Q: The target is an Imm26 family immunity protein from Pectobacteriaceae, with this sequence: MVNEISVVKMDVSKKPKRPIKGDVFYFKTNKNEYLYGQVVLADLAVGPFKNTLLICIFDKKTMELQGEVSSNGCEFLVPPIITDESCWKNGYFFYLGNESFDEDVLDDFLFVNPLNNRAYDLSGNLYEGSREGKVVGERALCYFENVIKIIECKLNERFMPN

The starting design is a 72-residue minibinder: MEDIAELIRRFDRENMPEEEVVRRVREAFASIKDREEFIRIARKGIAEMKEDGSKYDAKVMQIRIDRADELQ

Structure prediction before any mutation:
């Protein structure tokens, strides 16, 4: 039996503003559940790409849209993602507010290049230590198709197969 | 550089296997040894590919990141 949780694309009536550091956003599933994330950096440089976004998606699901969502004490649904503004432009992510983010958590982030398996910190420095206890994402630029697929894959994994 | 963009368009038309595309693009980038020059050329290629689209876009973006990191 195939899981059918999907992230809903909704109409964008206005051109969304470019997200900025601290922006909290929401997205909705076809099960009428809301999930949340935050733009923790909006000026990240990765290779030739400038001003990319670092986003965190929270492991928190609500039946009604919440007015405030904090990263404090919240686990991540998926590893941190480096992306652009395409999830907003294509009607998947919607602005909810702007909140501070506990930046001490960023010290534990690593980003692994999927082609060569090398790890880098947020500053782009090669990291050669143990990855145990670190929050490990991909050193890649993900457009909305990939971001949504990552989220959907995780949500559908929670089905408990026999 | 127009050669890379035209090369990718040819790969799309031929339905080239992804592994071969990765190999060929890496070879094309290997000749560029200066990071600032590579970044300039890469940004041109990004702009050109954005206009046309390609099923290899994600992989080519990754190779550009890889090469920029190598040249640090």
């Amino acid at each position: 039996m195939v899981n059918e949780i999907s992230v809903v694309k909704m109409d964008v009536s206005k051109k969304p503003k470019r997200p900025i550091k601290g922006d909290v956003f929401y997205f909705k599933t076809n099960k009428n559940e809301y999930l949340y994330g935050q733009v923790v950096l909006a000026d990240l440089a990765v290779g030739p790409f400038k001003n990319t976004l670092l986003i965190c998606i929270f492991d928190k699901k609500t039946m009604e849209l919440q007015g405030e969502v904090s990263s404090n004490g919240c686990e991540f649904l998926v590893p941190p993602i480096i992306t652009d503004e395409s999830c907003w432009k294509n009607g998947y992510f919607f602005y909810l507010g702007n909140e501070s983010f506990d930046e001490d958590v960023l010290d534990d982030f690593l980003f692994v290049n999927p082609l060569n398996n090398r790890a880098y910190d947020l500053s782009g420095n090669l990291y050669e230590g143990s990855r145990e206890g670190k929050v490990v994402g991909e050193r890649a630029l993900c457009y909305f198709e990939n971001v949504i697929k990552i989220i959907e894959c995780k949500l559908n994994e929670r089905f408990m197969p026999n | 550089m127009e050669d890379i963009a035209e090369l990718i368009r040819r790969f799309d038309r031929e339905n080239m296997p992804e592994e071969e595309v990765v190999r060929r693009v890496r070879e094309a980038f290997a000749s560029i040894k200066d990071r600032e020059e590579f970044i300039r050329i890469a940004r041109k290629g990004i702009a050109e590919m954005k206009e046309d689209g390609s099923k290899y876009d994600a992989k080519v973006m990754q190779i550009r990141i890889d090469r920029a990191d190598e040249l640090q």

Where does it sit on the target?

A: Its third and fourth helices cover a site made mostly of loops, including the target's Val46 to Lys50, Asn113 to Asn116, and much of Glu138 to Tyr143. All structures and outcomes here are computed predictions, plausible but not confirmed by measurement.

Q: True or false: Arg64Trp, in helix 4, would cost the binder some binding.

A: False; binding is predicted to hold, and the start remains the running best. Arginine and tryptophan both rest against the target's Pro48, so the aromatic ring seems to add nothing.

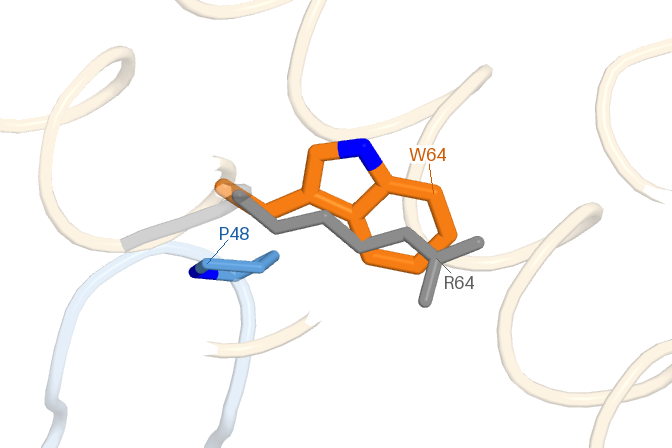
Arg64Trp beside target Pro48, with the old side chain gray, the new one orange and target residues blue. The close-ups each come from a single predicted structure, whose polar contacts are dashed; only those that persist from model to model count as bonds in the text.

Q: How does Asp69Val, in helix 4, compare with the running best?

A: It probably underperforms by a wide margin. Aspartate lies against the target's Tyr120 and forms a salt bridge with its Arg139. Uncharged valine cannot make that bridge, which may be why the mutant has no reliable placement on the target.

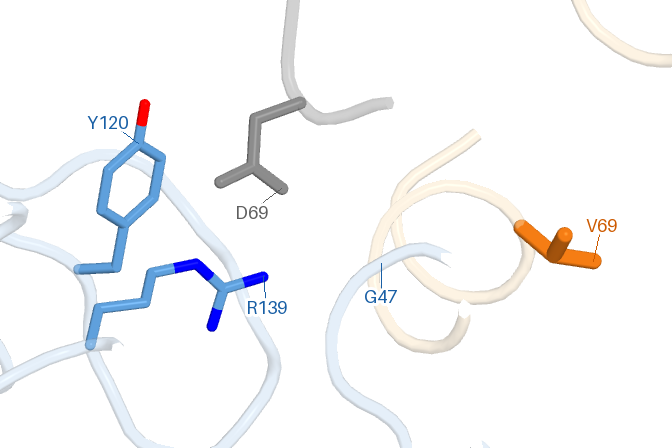
Asp69Val, overlaid on the earlier pose, near target Gly47, Tyr120 and Arg139.

Q: What's Asp66Gly, in the same helix, likely to do to binding?

A: Likely enhance it, and this mutant becomes the running best. Aspartate hydrogen-bonds to target Asn113 and touches Leu115, whereas glycine only grazes Asn113. However, binder Gln62 now packs against Asn113, and binder Asp69 against target Arg139. Removing an awkwardly fitting side chain may let these neighbours settle closer.

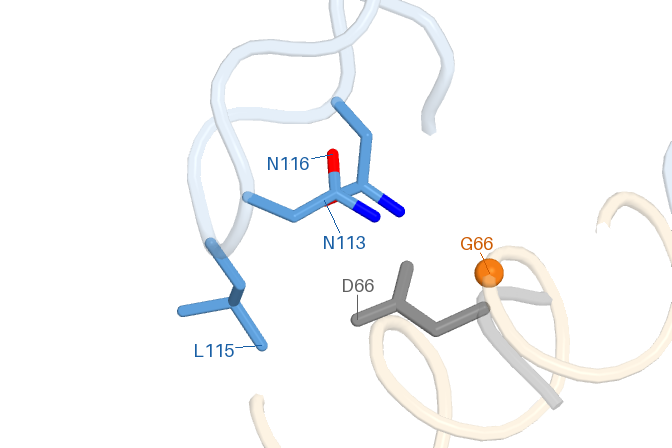
Asp66Gly near target Asn113, Leu115 and Asn116.

Q: True or false: Gln62Tyr, also in helix 4, would weaken binding.

A: True, the predicted loss is large. Glutamine fits among the target's Asn113, Pro114, Leu115 and Ala140, hydrogen-bonding to Asn113 and the backbone of Arg139. With tyrosine, the binder's position becomes uncertain, perhaps because a rigid ring cannot reproduce the slim amide's fit.

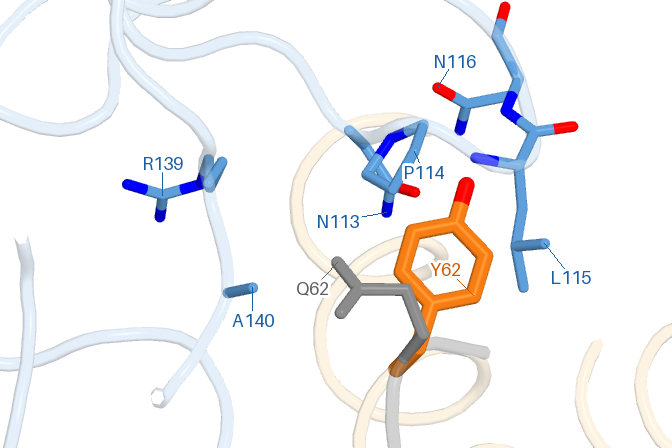
Gln62Tyr, overlaid on the earlier pose, near target Asn113, Pro114, Leu115 and Arg139.

Q: Evaluate Ile46Ala, in helix 3, against the running best.

A: It probably outperforms it, and is carried forward with Asp66Gly. Isoleucine touches target Pro48 and Phe49; alanine keeps Phe49 and adds a backbone hydrogen bond to target Tyr143. Binder Arg43 also reaches Phe49, and binder Lys50 gains salt bridges to target Asp84 and Glu85, although binder Gln62 loses some contacts. The smaller side chain may let helix 3 seat more closely.

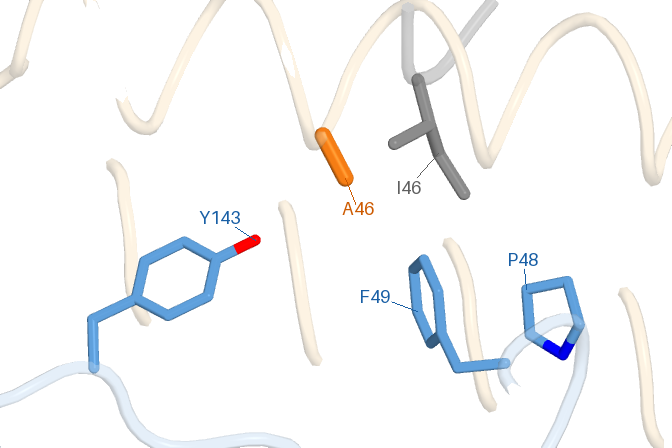
Ile46Ala near target Pro48, Phe49 and Tyr143.

Q: What's Asp69Thr likely to do to binding?

A: Likely diminish it sharply. Aspartate's contacts with target Tyr120 and Arg139 give way to a complex with no dependable arrangement. Threonine's hydroxyl can hydrogen-bond, but apparently cannot stand in for a negative charge.

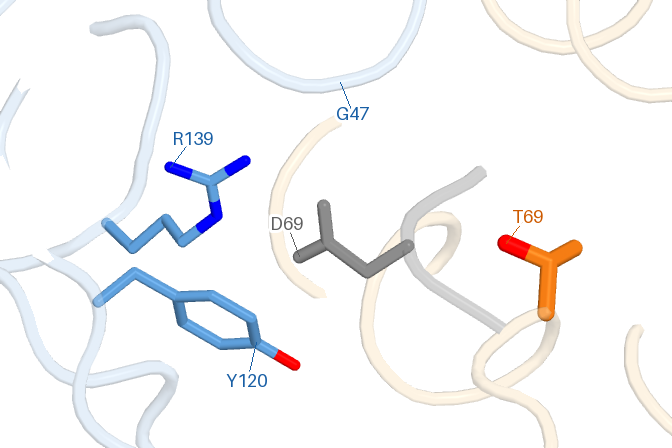
Asp69Thr, overlaid on the earlier pose, near target Gly47, Tyr120 and Arg139.

Q: True or false: Ala42Tyr, in helix 3, would cost some binding.

A: True, much of the predicted binding is lost. Alanine's methyl group sits against target Pro48, while the tyrosine mutant finds no convincing fit. There is probably too little room for a ring.

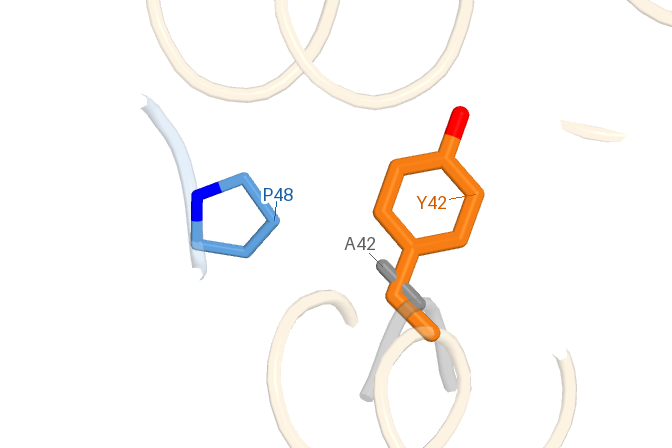
Ala42Tyr beside target Pro48.

Q: How does Asp69Trp measure up to the running best?

A: It probably falls far short. Tryptophan could in principle stack on target Tyr120 or Arg139, aspartate's partners, yet no trustworthy binding mode emerges. Extra surface seems a poor trade for the salt bridge.

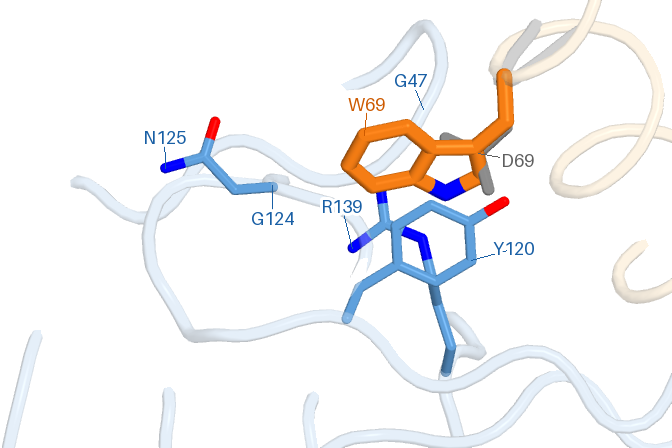
Asp69Trp, overlaid on the earlier pose, near target Tyr120, Gly124 and Arg139.

Q: What's Ile39Met, in helix 3, likely to do?

A: Likely nothing, and it is not kept. Both hydrophobic side chains lean on target Pro48, so they appear interchangeable. Binder Arg43 picks up contact with that proline too, without evident benefit.

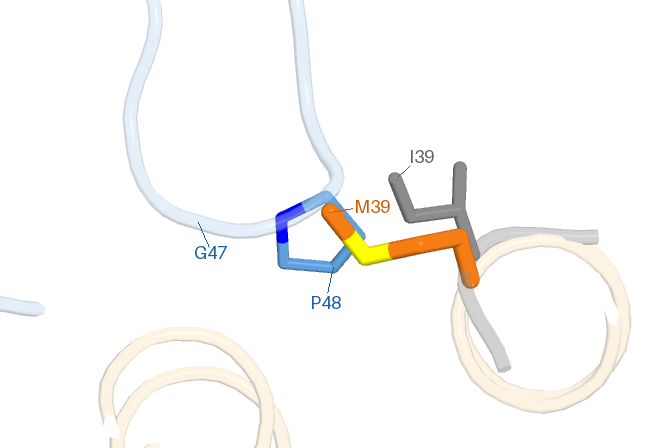
Ile39Met near target Gly47 and Pro48.

Q: True or false: Asp69Asn would reduce binding.

A: True, the modelled drop is steep. Asparagine has nearly the shape of the aspartate that meets target Tyr120 and Arg139, but is neutral, and the mutant cannot be placed with confidence. That points to charge as the missing ingredient.

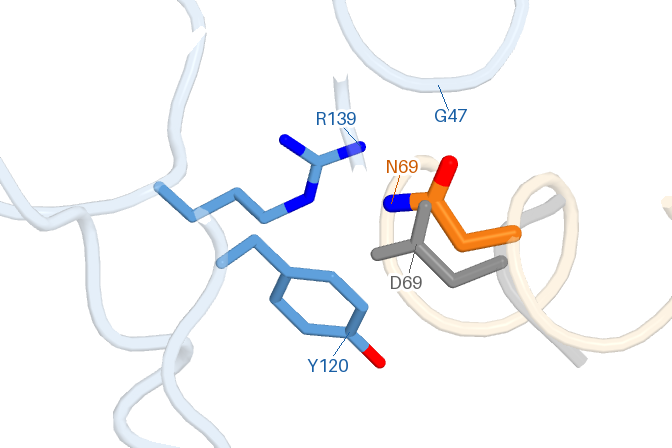
Asp69Asn, overlaid on the earlier pose, near target Gly47, Tyr120 and Arg139.

Q: Evaluate how Glu27Ala, in helix 2, affects the binder.

A: It probably matches the running best, which stays unchanged. Neither glutamate nor alanine makes lasting contact with the target, so there is presumably little to gain or lose.

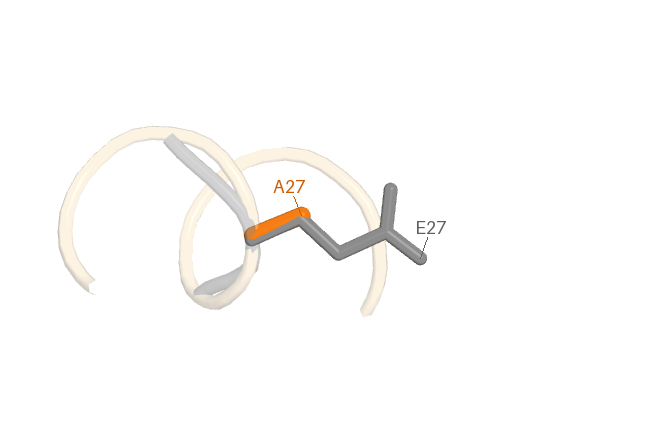
Glu27Ala, with no target residue close enough to be drawn.

Q: What's Gly66Glu likely to do to binding?

A: Likely enhance it, making this the new running best. Where glycine only brushes target Asn113, glutamate hydrogen-bonds to target Asn116. The gain comes despite losing binder Ala46's hydrogen bond to target Tyr143 and binder Lys50's bridge to target Glu85. Since the original aspartate carries the same charge, glutamate's longer reach may be what counts.

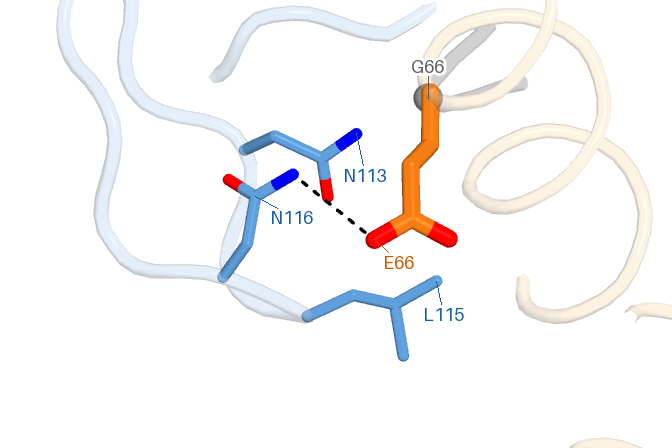
Gly66Glu near target Asn113, Leu115 and Asn116.

Q: True or false: with Ala46 and Glu66 in the binder, Gln62Tyr would cost binding.

A: True, a heavy loss is again predicted. Here glutamine touches target Pro114 and Leu115, hydrogen-bonds to Glu138 and makes a backbone hydrogen bond with Asn113. Tyrosine leaves the docking unresolved, suggesting that the ring fits no better in this setting.

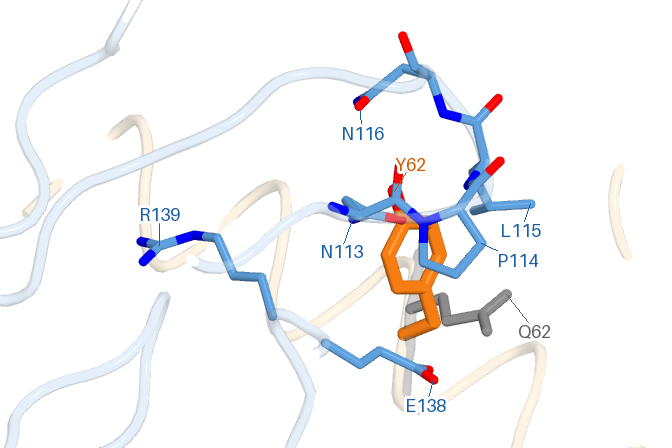
Gln62Tyr, overlaid on the earlier pose, near target Asn113, Pro114, Leu115 and Glu138.

Q: How does Ala68Tyr, in helix 4, compare with the running best?

A: It probably comes out level, and is not carried forward. Either residue lies against target Gly47 and Pro48. The binder regains its bonds to target Tyr143 and Glu85, and its Glu66 touches target Leu115. The contacts don't explain why these additions bring no advantage.

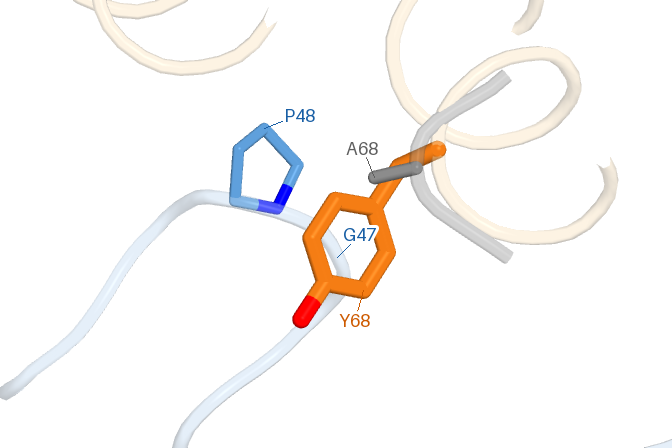
Ala68Tyr near target Gly47 and Pro48.

Q: What's Asp69Asn likely to do now that the binder has Glu66?

A: Likely diminish binding greatly. Aspartate still engages target Tyr120 and Arg139, and with asparagine the complex is again poorly defined. The added acid a helical turn away apparently cannot compensate.

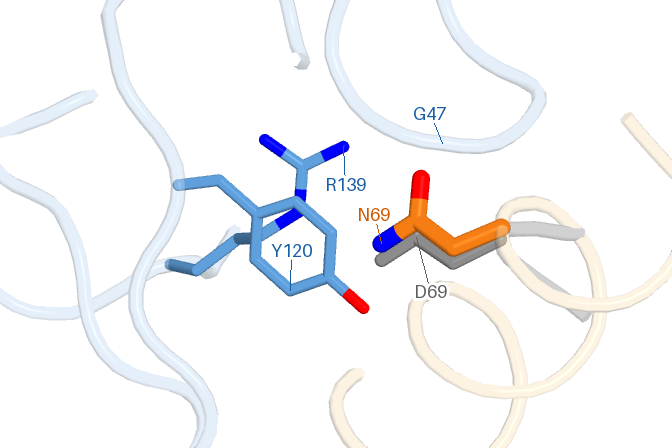
Asp69Asn, overlaid on the earlier pose, near target Gly47, Tyr120 and Arg139.

Q: True or false: Ile63Leu, in helix 4, would sacrifice some binding.

A: False; binding is expected to stay about the same, and the running best stands. Both isomers touch target Leu115, a hydrophobic contact that seems indifferent to where the side chain branches.

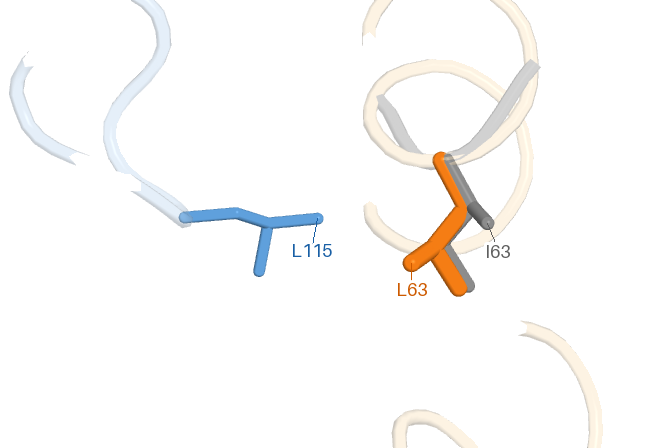
Ile63Leu beside target Leu115.

Q: Evaluate Arg26Leu, in helix 2, against the running best.

A: It probably underperforms, and is left out. Arginine just skims target Leu115, and leucine has no persistent target contact. So faint a contact does not readily explain the decline.

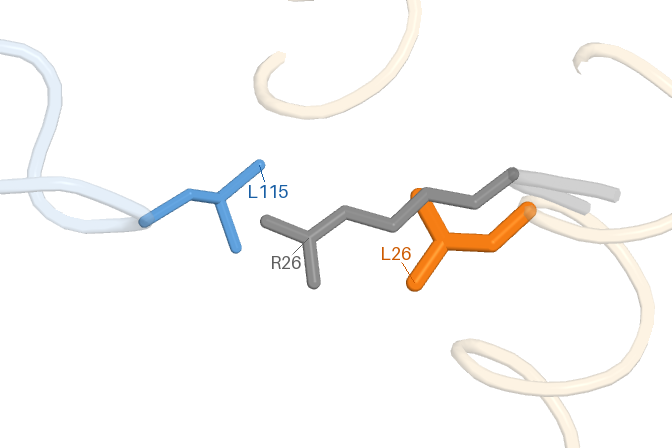
Arg26Leu near target Leu115.

Q: Which design ranks best overall?

A: The one carrying Ile46Ala and Asp66Glu, the latter reached by way of glycine. It is predicted to do far better than the start, with a confidently modelled interface. Its sequence is: MEDIAELIRRFDRENMPEEEVVRRVREAFASIKDREEFIRIARKGAAEMKEDGSKYDAKVMQIRIERADELQ

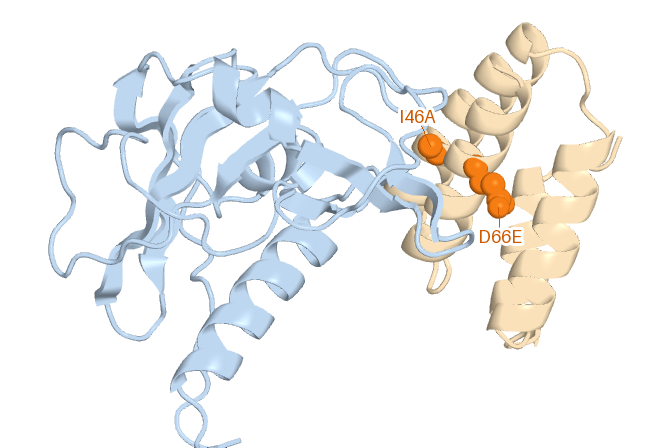
The whole final complex, with the target pale blue, the binder pale orange and the changed side chains, Ala46 and Glu66, as orange spheres.

Q: What does this target want from a binder?

A: The predictions favor a hydrophobic centre with specific polar contacts around it. The binder's Ile39, Ala42, Ala46 and Ala68 cover the target's Gly47 to Phe49. Binder Met61 and Ile65 also meet Phe49, though no edit tests them. In helix 3, small side chains are favored: alanine over isoleucine at 46, and strongly over tyrosine at 42.

Among the polar positions, the predictions favor aspartate at 69, paired with target Arg139, and glutamine at 62, beside target Asn113 and Glu138. At 66, a glutamate reaching target Asn116 ranks above glycine, which ranks above aspartate. Binder Lys50 adds a salt bridge to target Asp84.

They tolerate similar hydrophobic residues at 39 and 63, aromatic rings at 64 and 68, and alanine at 27, all without gain. They argue against leucine in place of the binder's Arg26, and most strongly against tyrosine at 42 or 62 and against giving up the negative charge at 69.